# Designing a nanobody against a bacteriocin immunity protein

The target is a bacteriocin immunity protein from Lactobacillus acetotolerans.

Target sequence: MKKNTDKQLLNDINLALKDNINDKERAVLTDAKQRLEKKKYALRIRRDIELELRPMAVSGKLTKSVGKIYLKIINGEYNDGGIFSGMLNAPGNDMW

Starting nanobody, numbered sequentially rather than by an antibody scheme: EVQLVESGGGLVQAGGSLRLSCVASGISLKGSILAWYRQPPGNERDWVATILGNLPFYADSVKGRFTVSRDNAKNTLYLQMNSLEPEDTATYYCWDFRERIWGQGTLVTVSS

Folding the sequences together gives this model.
């Protein structure tokens, strides 16, 4: 794990896994947790979380704790926070 | 206090159009996911449309007829409803994903 924001993402995932979350949410977060613990590329991991959970976000079916992670991802709150991360997108200014 | 207030509902004949507004106060809508739901009389609340950043998504029953949009400067979510059908009769609610709050609703009645 290379960055404080990667540690924050892992911590938020660990807390969400303790909640009563649905099977899809659990599968996505468990995969992300394992990849973060193996110090895999966090930007790819965050993108994969977003892509897998987007249908549930759109339909309002994410649990509260997983939804908070999702919002932080789309708003760039797990990024380095540099100007580069804010240049690529509409609302939230995420690289994704 | 954080509030969402819908407006623009009313009585319209089939084939007509309405534009709904949802104005937020106490929070910024920027950076949230915003949605419209509707509750037909005697039924449960159904999803209608979501805007994720600037990407719109629609229920199959409204695709091509409804357009969701946002104006962050006015802190307002919109739903443009065209080619209205009697089945569109419902109370329409906006929903803010970040705050997990609903508006009070605005009634749309579509007559034959």
């Amino acid at each position: 794990m290379k960055k404080n924001t990667d540690k924050q993402l892992l911590n938020d995932i660990n807390l969400a896994l303790k909640d009563n979350i649905n099977d899809k949410e659990r599968a996505v977060l468990t995969d992300a947790k394992q990849r973060l613990e193996k110090k895999k590329y966090a930007l790819r991991i965050r993108r994969d979380i977003e892509l897998e959970l987007r249908p549930m976000a759109v339909s309002g079916k994410l649990t509260k704790s997983v939804g908070k992670i999702y919002l932080k991802i789309i708003n760039g709150e797990y990024n380095d926070g540099g100007i580069f991360s804010g240049m690529l997108n509409a609302p939230g200014n995420d690289m994704w | 206090e954080v509030q969402l207030v819908e407006s623009g509902g009313g009585l319209v004949q089939a084939g007509g159009s309405l534009r709904l507004s949802c104005v937020a106060s106490g929070i910024s809508l920027k950076g949230s996911i915003l949605a419209w739901y509707r509750q037909p009389p005697g039924n449960e609340r159904d999803w209608v449309a979501t805007i994720l950043g600037n990407l719109p998504f629609y229920a199959d029953s409204v695709k091509g007829r409804f357009t969701v949009s946002r104006d962050n400067a006015k802190n307002t979510l919109y739903l443009q409803m065209n080619s209205l059908e009697p089945e569109d009769t419902a109370t329409y609610y906006c929903w803010d994903f970040r705050e997990r709050i609903w508006g009070q609703g605005t009634l749309v009645t579509v007559s034959s």

All structures and outcomes here are predicted by computer, and none has been checked at the bench.

## The CDR3 loop

What does F97L, an aromatic-to-aliphatic change in the nanobody's CDR3, do to the starting design?

Result: The design underperforms in silico, so the starting sequence remains the parent, the best design so far on which each mutation is made. Phe97 rests against the target's Ala57, Leu62, Gly67 and Leu71, whereas Leu97 reaches only Leu71. The shorter, branched side chain probably cannot span this largely nonpolar patch.

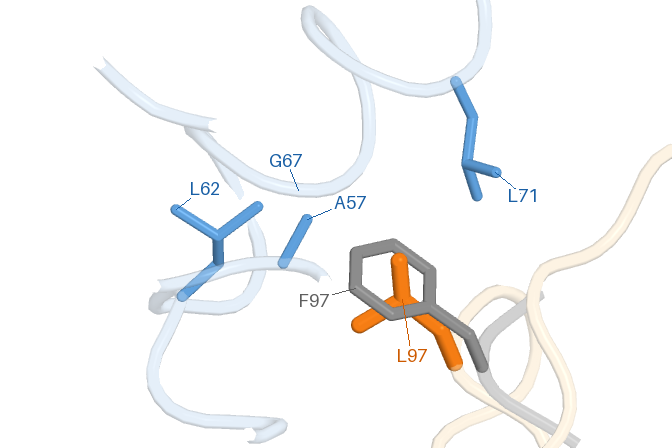
F97L near the target's Ala57, Leu62, Gly67 and Leu71, with the old side chain gray, the new one orange and target residues blue, as in every close-up. Dashes in these pictures mark polar contacts in a single prediction; the discussion ignores those that don't recur across predictions.

How does the nanobody respond to R100Y, farther along CDR3?

Result: In silico, it underperforms the parent. Arg100 makes a hydrogen bond to the backbone of the target's Leu62; Tyr100 gives that up and lies against the target's Lys64. Arginine is long, flexible and rich in hydrogen-bond donors, which may let it reach a backbone oxygen that the stiffer tyrosine misses.

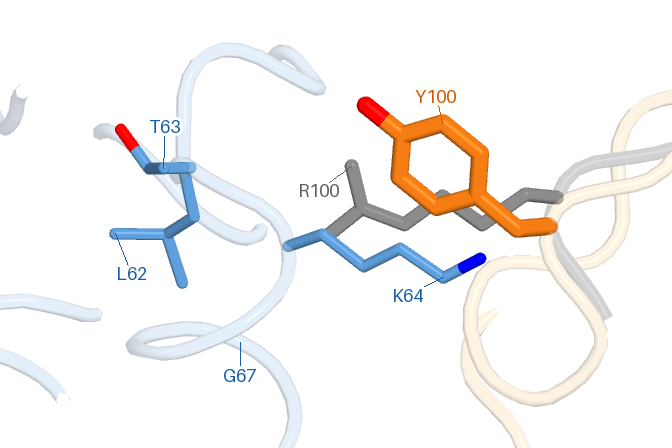
R100Y with the target's Leu62, Thr63, Lys64 and Gly67.

What happens with a nonpolar side chain at the same position, R100L?

Result: This design underperforms by a wide margin in silico. Leu100 also trades the Leu62 hydrogen bond for contact with the target's Lys64, and the nanobody's Phe97 loses touch with the target's Ala57. Both replacements suggest that leaning on Lys64 does not make up for the backbone bond, so Arg100 stays.

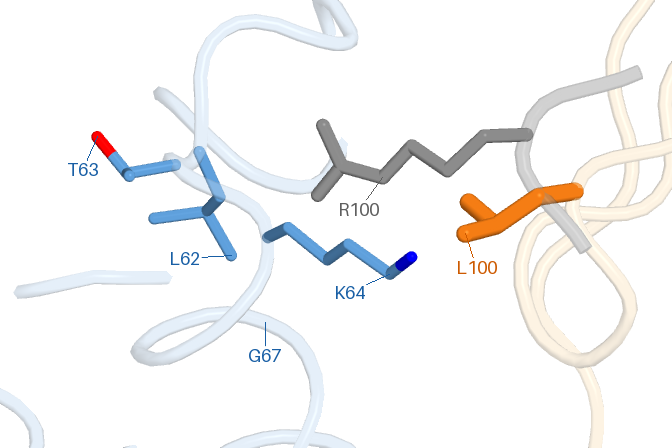
R100L with the target's Leu62, Thr63, Lys64 and Gly67.

## Across CDR2 and CDR3

What comes of L52W, which puts a double ring into CDR2?

Result: The mutation leaves the design heavily underperforming in silico. Leu52 sits against the target's Arg54, Tyr70 and Trp96, but with Trp52 no reliable arrangement of the two proteins emerges. The ring may be too bulky for this spot, though there are no trustworthy new contacts to confirm that.

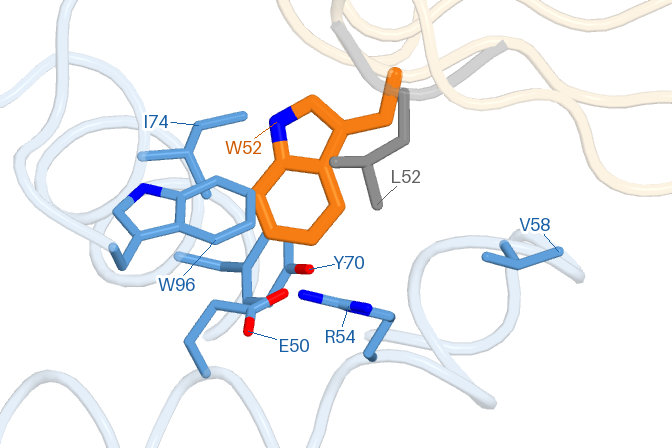
L52W laid onto the parent's pose, among the target's Glu50, Arg54, Val58, Tyr70, Ile74 and Trp96.

How does F97M, with an unbranched side chain in CDR3, compare with the parent?

Result: It outperforms in silico and becomes the new parent. Met97 keeps phenylalanine's contacts with the target's Leu62, Gly67 and Leu71, losing only Ala57. Methionine is longer and more pliable than leucine, so it plausibly covers the patch that Leu97 could not. The contacts alone do not explain its edge over phenylalanine.

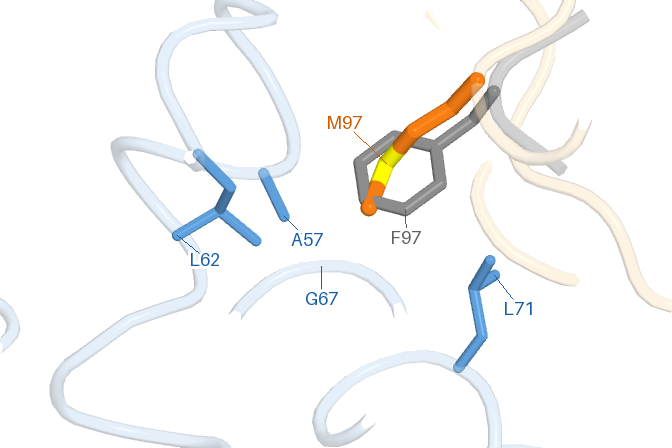
F97M beside the target's Ala57, Leu62, Gly67 and Leu71.

What is the effect of W95Q, which swaps a CDR3 ring for a polar amide?

Result: The design badly underperforms its parent in silico. Trp95 lies against the target's Gly60, while Gln95 finds no lasting partner, and a new contact between the nanobody's Trp47 and the target's Ser59 does not compensate. Glycine leaves the backbone exposed, and a broad, flat ring probably covers it better than a slender amide.

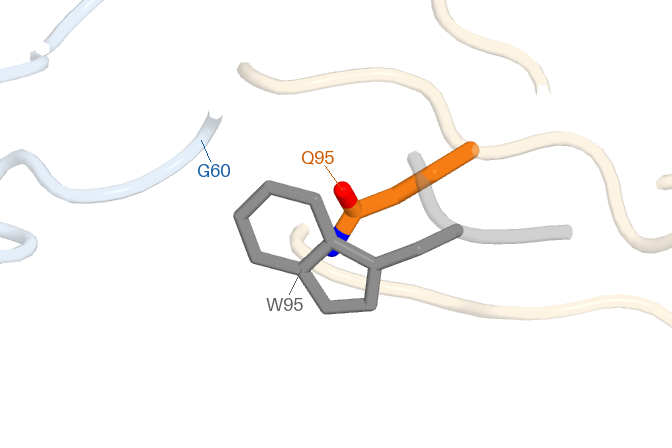
W95Q next to the target's Gly60.

How does a single aromatic ring fare in CDR2, with L52F?

Result: In silico, the design underperforms severely. In the current parent, Leu52 touches the target's Tyr70; with Phe52, the complex has no dependable predicted placement. Together with the tryptophan result, this suggests that the position has trouble accommodating a rigid ring.

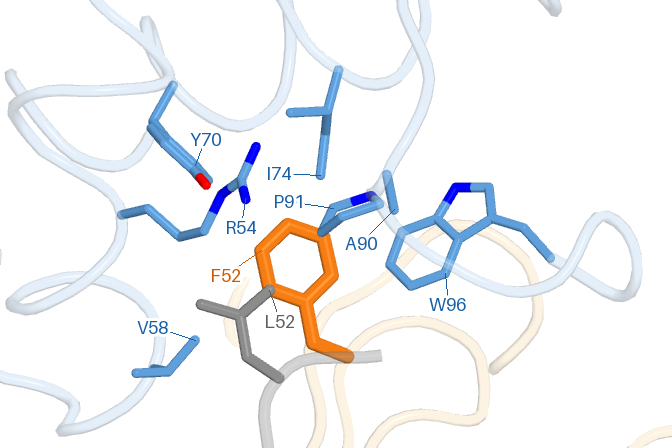
L52F among the target's Arg54, Val58, Tyr70, Ile74, Ala90, Pro91 and Trp96.

What follows from reversing a CDR3 charge with R98E?

Result: The glutamate design underperforms in silico, and Arg98 is retained. Both side chains touch the target's Leu71, so the contacts do not account for the difference. A less favorable charge is one possibility, but neither residue forms a salt bridge with the target to support it.

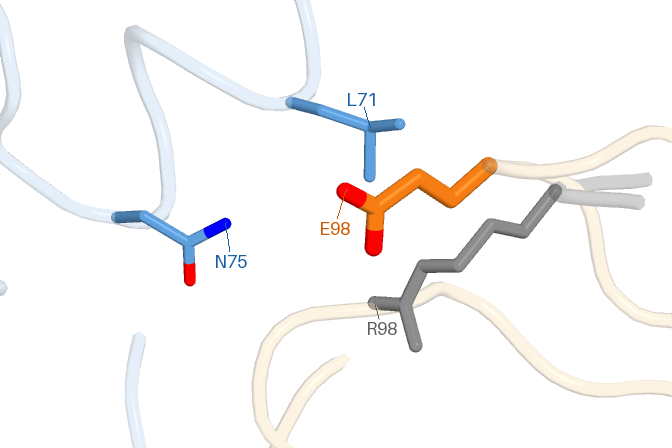
R98E near the target's Leu71 and Asn75.

## The CDR2 strand

What does T50Y, a much larger hydroxyl-bearing residue in CDR2, do?

Result: It underperforms the parent in silico. Thr50 nestles against the target's Val58 and hydrogen-bonds to its backbone. With Tyr50 the nanobody docks differently, and the ring meets the target's Leu71, Ile74 and Asn75, hydrogen-bonding to the last. Tyrosine probably does not fit beside Val58, and its new partners belong to a less favored arrangement.

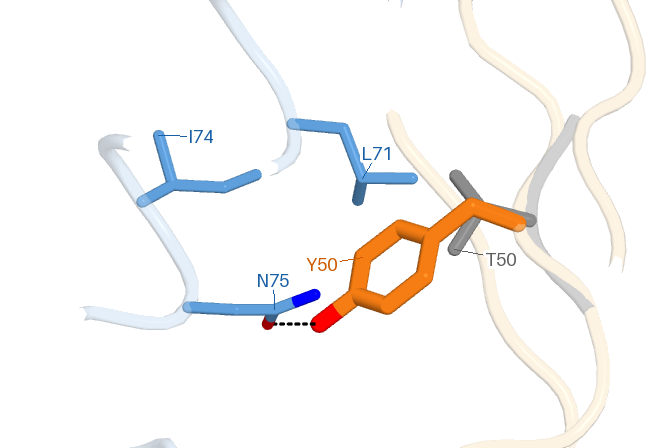
T50Y with the parent laid onto the new pose, near the target's Leu71, Ile74 and Asn75.

Does it matter where a CDR2 side chain branches, as in L52I?

Result: The design outperforms in silico, and Ile52 is carried forward with Met97. Leu52 touches the target's Tyr70, whereas Ile52 touches the target's Trp96. That exchange does not itself explain the gain. Isoleucine keeps leucine's size and nonpolar character, and branching closer to the backbone may suit the local shape better.

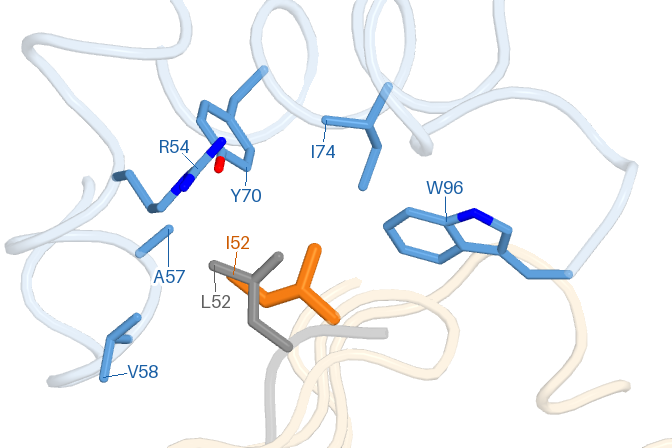
L52I among the target's Arg54, Ala57, Val58, Tyr70, Ile74 and Trp96.

What about I52Y, which gives this position a ring and a hydroxyl?

Result: Against the new parent, it greatly underperforms in silico. In place of isoleucine's Trp96 contact, Tyr52 hydrogen-bonds to the target's Glu50 and Tyr70 and presses on its Arg54, Val58, Tyr70 and Pro91. Meanwhile, the nanobody's Phe57 loses the target's Arg54. A ring here may crowd its neighbors, which would also fit the tryptophan and phenylalanine results. More contacts at one residue need not mean a better interface.

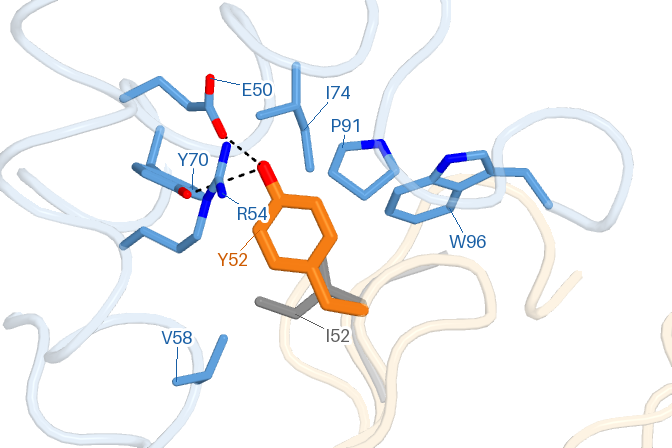
I52Y among the target's Glu50, Arg54, Val58, Tyr70, Ile74, Pro91 and Trp96.

How does a longer polar side chain, T50Q, behave in CDR2?

Result: The design underperforms sharply in silico. The parent's Thr50 both touches and hydrogen-bonds to the target's Val58, but the Gln50 design yields no credible docked structure. Glutamine and tyrosine can both form hydrogen bonds, so threonine's advantage probably lies in offering one from a short, compact side chain.

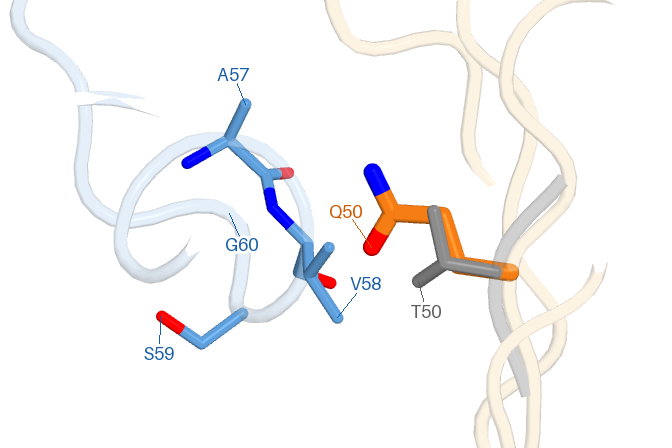
T50Q laid onto the parent's pose, beside the target's Ala57, Val58, Ser59 and Gly60.

## CDR1 and the CDR2 turn

What happens when I33V trims one carbon from a CDR1 side chain?

Result: The valine design outperforms in silico and takes over as parent, keeping Ile52 and Met97. Ile33 touches the target's Tyr70, Leu71 and Ile74, while Val33 touches only Tyr70. The nanobody's Ile52, however, now reaches Tyr70 too. The smaller residue may let CDR1 and CDR2 settle together around that ring.

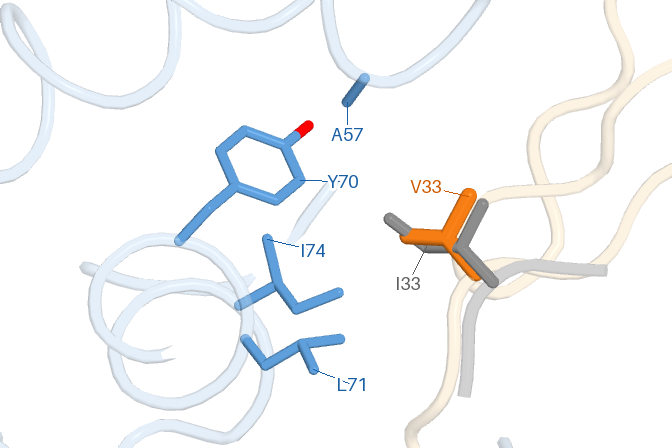
I33V near the target's Ala57, Tyr70, Leu71 and Ile74.

What does N54M, a polar-to-nonpolar change in the CDR2 turn, contribute?

Result: The design roughly matches its parent in silico, and Asn54 stays. Although Asn54 touches the target's Pro91 in the starting design, it has no persistent contact in this parent, and neither does Met54. The extra nonpolar length seems to find nothing to hold.

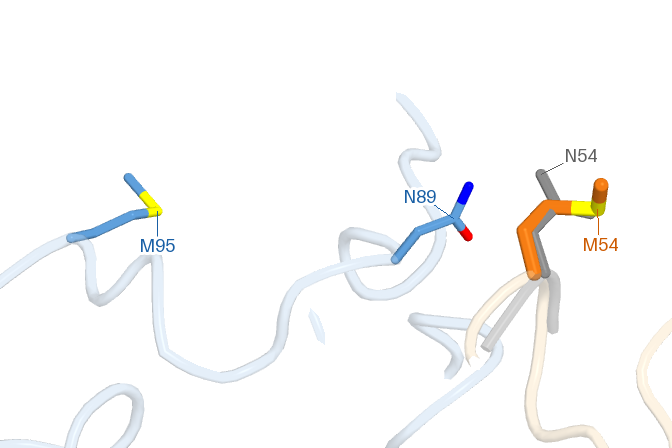
N54M with the target's Asn89 and Met95.

And what of a short, branched residue there, N54V?

Result: In silico, it performs about level with the parent and is not carried forward. Val54, like Asn54, makes no consistent contact with the target. Similar outcomes for these different side chains suggest that the position lies outside the working interface.

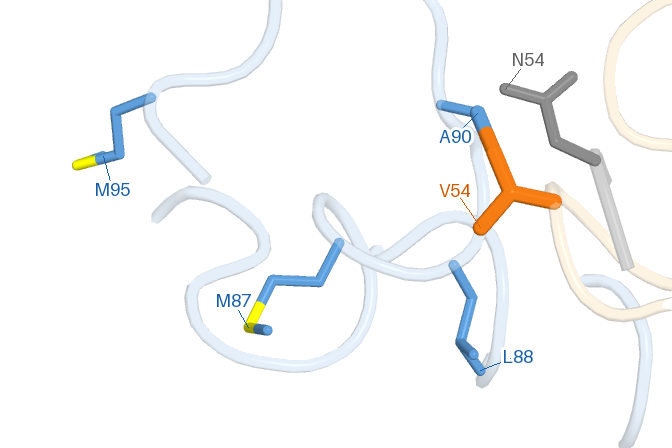
N54V with the target's Met87, Leu88, Ala90 and Met95.

How does the design take S32F, which enlarges a small CDR1 residue?

Result: It underperforms by a long way in silico, so Ser32 remains. Serine only grazes the target's Leu71. Phe32 gains contact with the target's Asn75, but the nanobody's Ile52 loses Tyr70. The ring may nudge the loops out of their fit around that tyrosine.

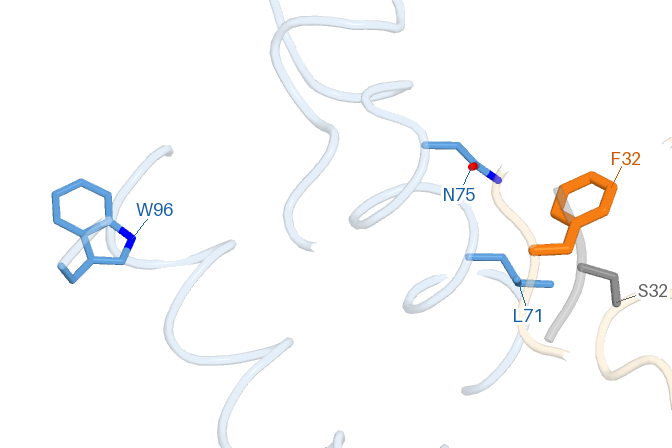
S32F near the target's Leu71, Asn75 and Trp96.

## What this target wants

The best design overall combines F97M, L52I and I33V. It far outperforms the starting nanobody in silico, and its interface is predicted with confidence.

Final sequence: EVQLVESGGGLVQAGGSLRLSCVASGISLKGSVLAWYRQPPGNERDWVATIIGNLPFYADSVKGRFTVSRDNAKNTLYLQMNSLEPEDTATYYCWDMRERIWGQGTLVTVSS

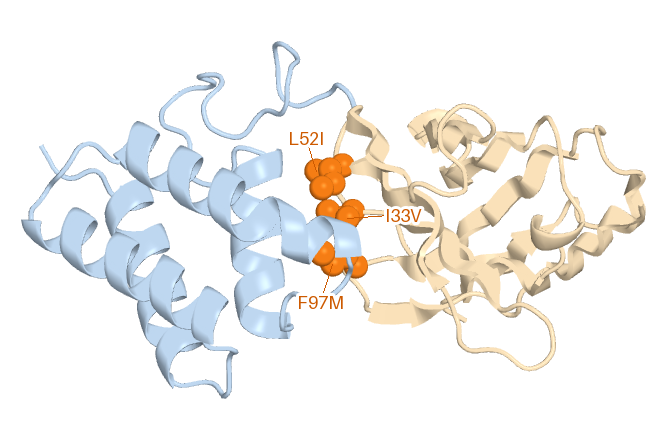
The whole final complex, with the target pale blue, the nanobody pale orange and the side chains that differ from the start as orange spheres.

The predictions favor moderately sized nonpolar side chains around the target's Tyr70. The nanobody's Val33 and Ile52 both meet that ring, as does the flexible Met97, which also spans the target's Leu62, Gly67 and Leu71. Arg98 is preferred to glutamate beside Leu71.

They also favor keeping the residues that grip the target's backbone. Compact Thr50 bonds to Val58, and long Arg100 bonds to Leu62 and Thr63 while resting against Lys64. The flat ring of Trp95 covers Gly60. The nanobody's Trp47, Tyr37 and Gly31 add hydrogen bonds to the target's Val58, Ser59 and Asn75 respectively, and its Phe57 lies against Arg54 and Val58, though none of these positions is varied here.

Nanobody position 54 appears tolerant. The changes to avoid, according to the predictions, are aromatic rings at 32 and 52, longer side chains at 50, leucine at 97, and giving up Trp95 or Arg100.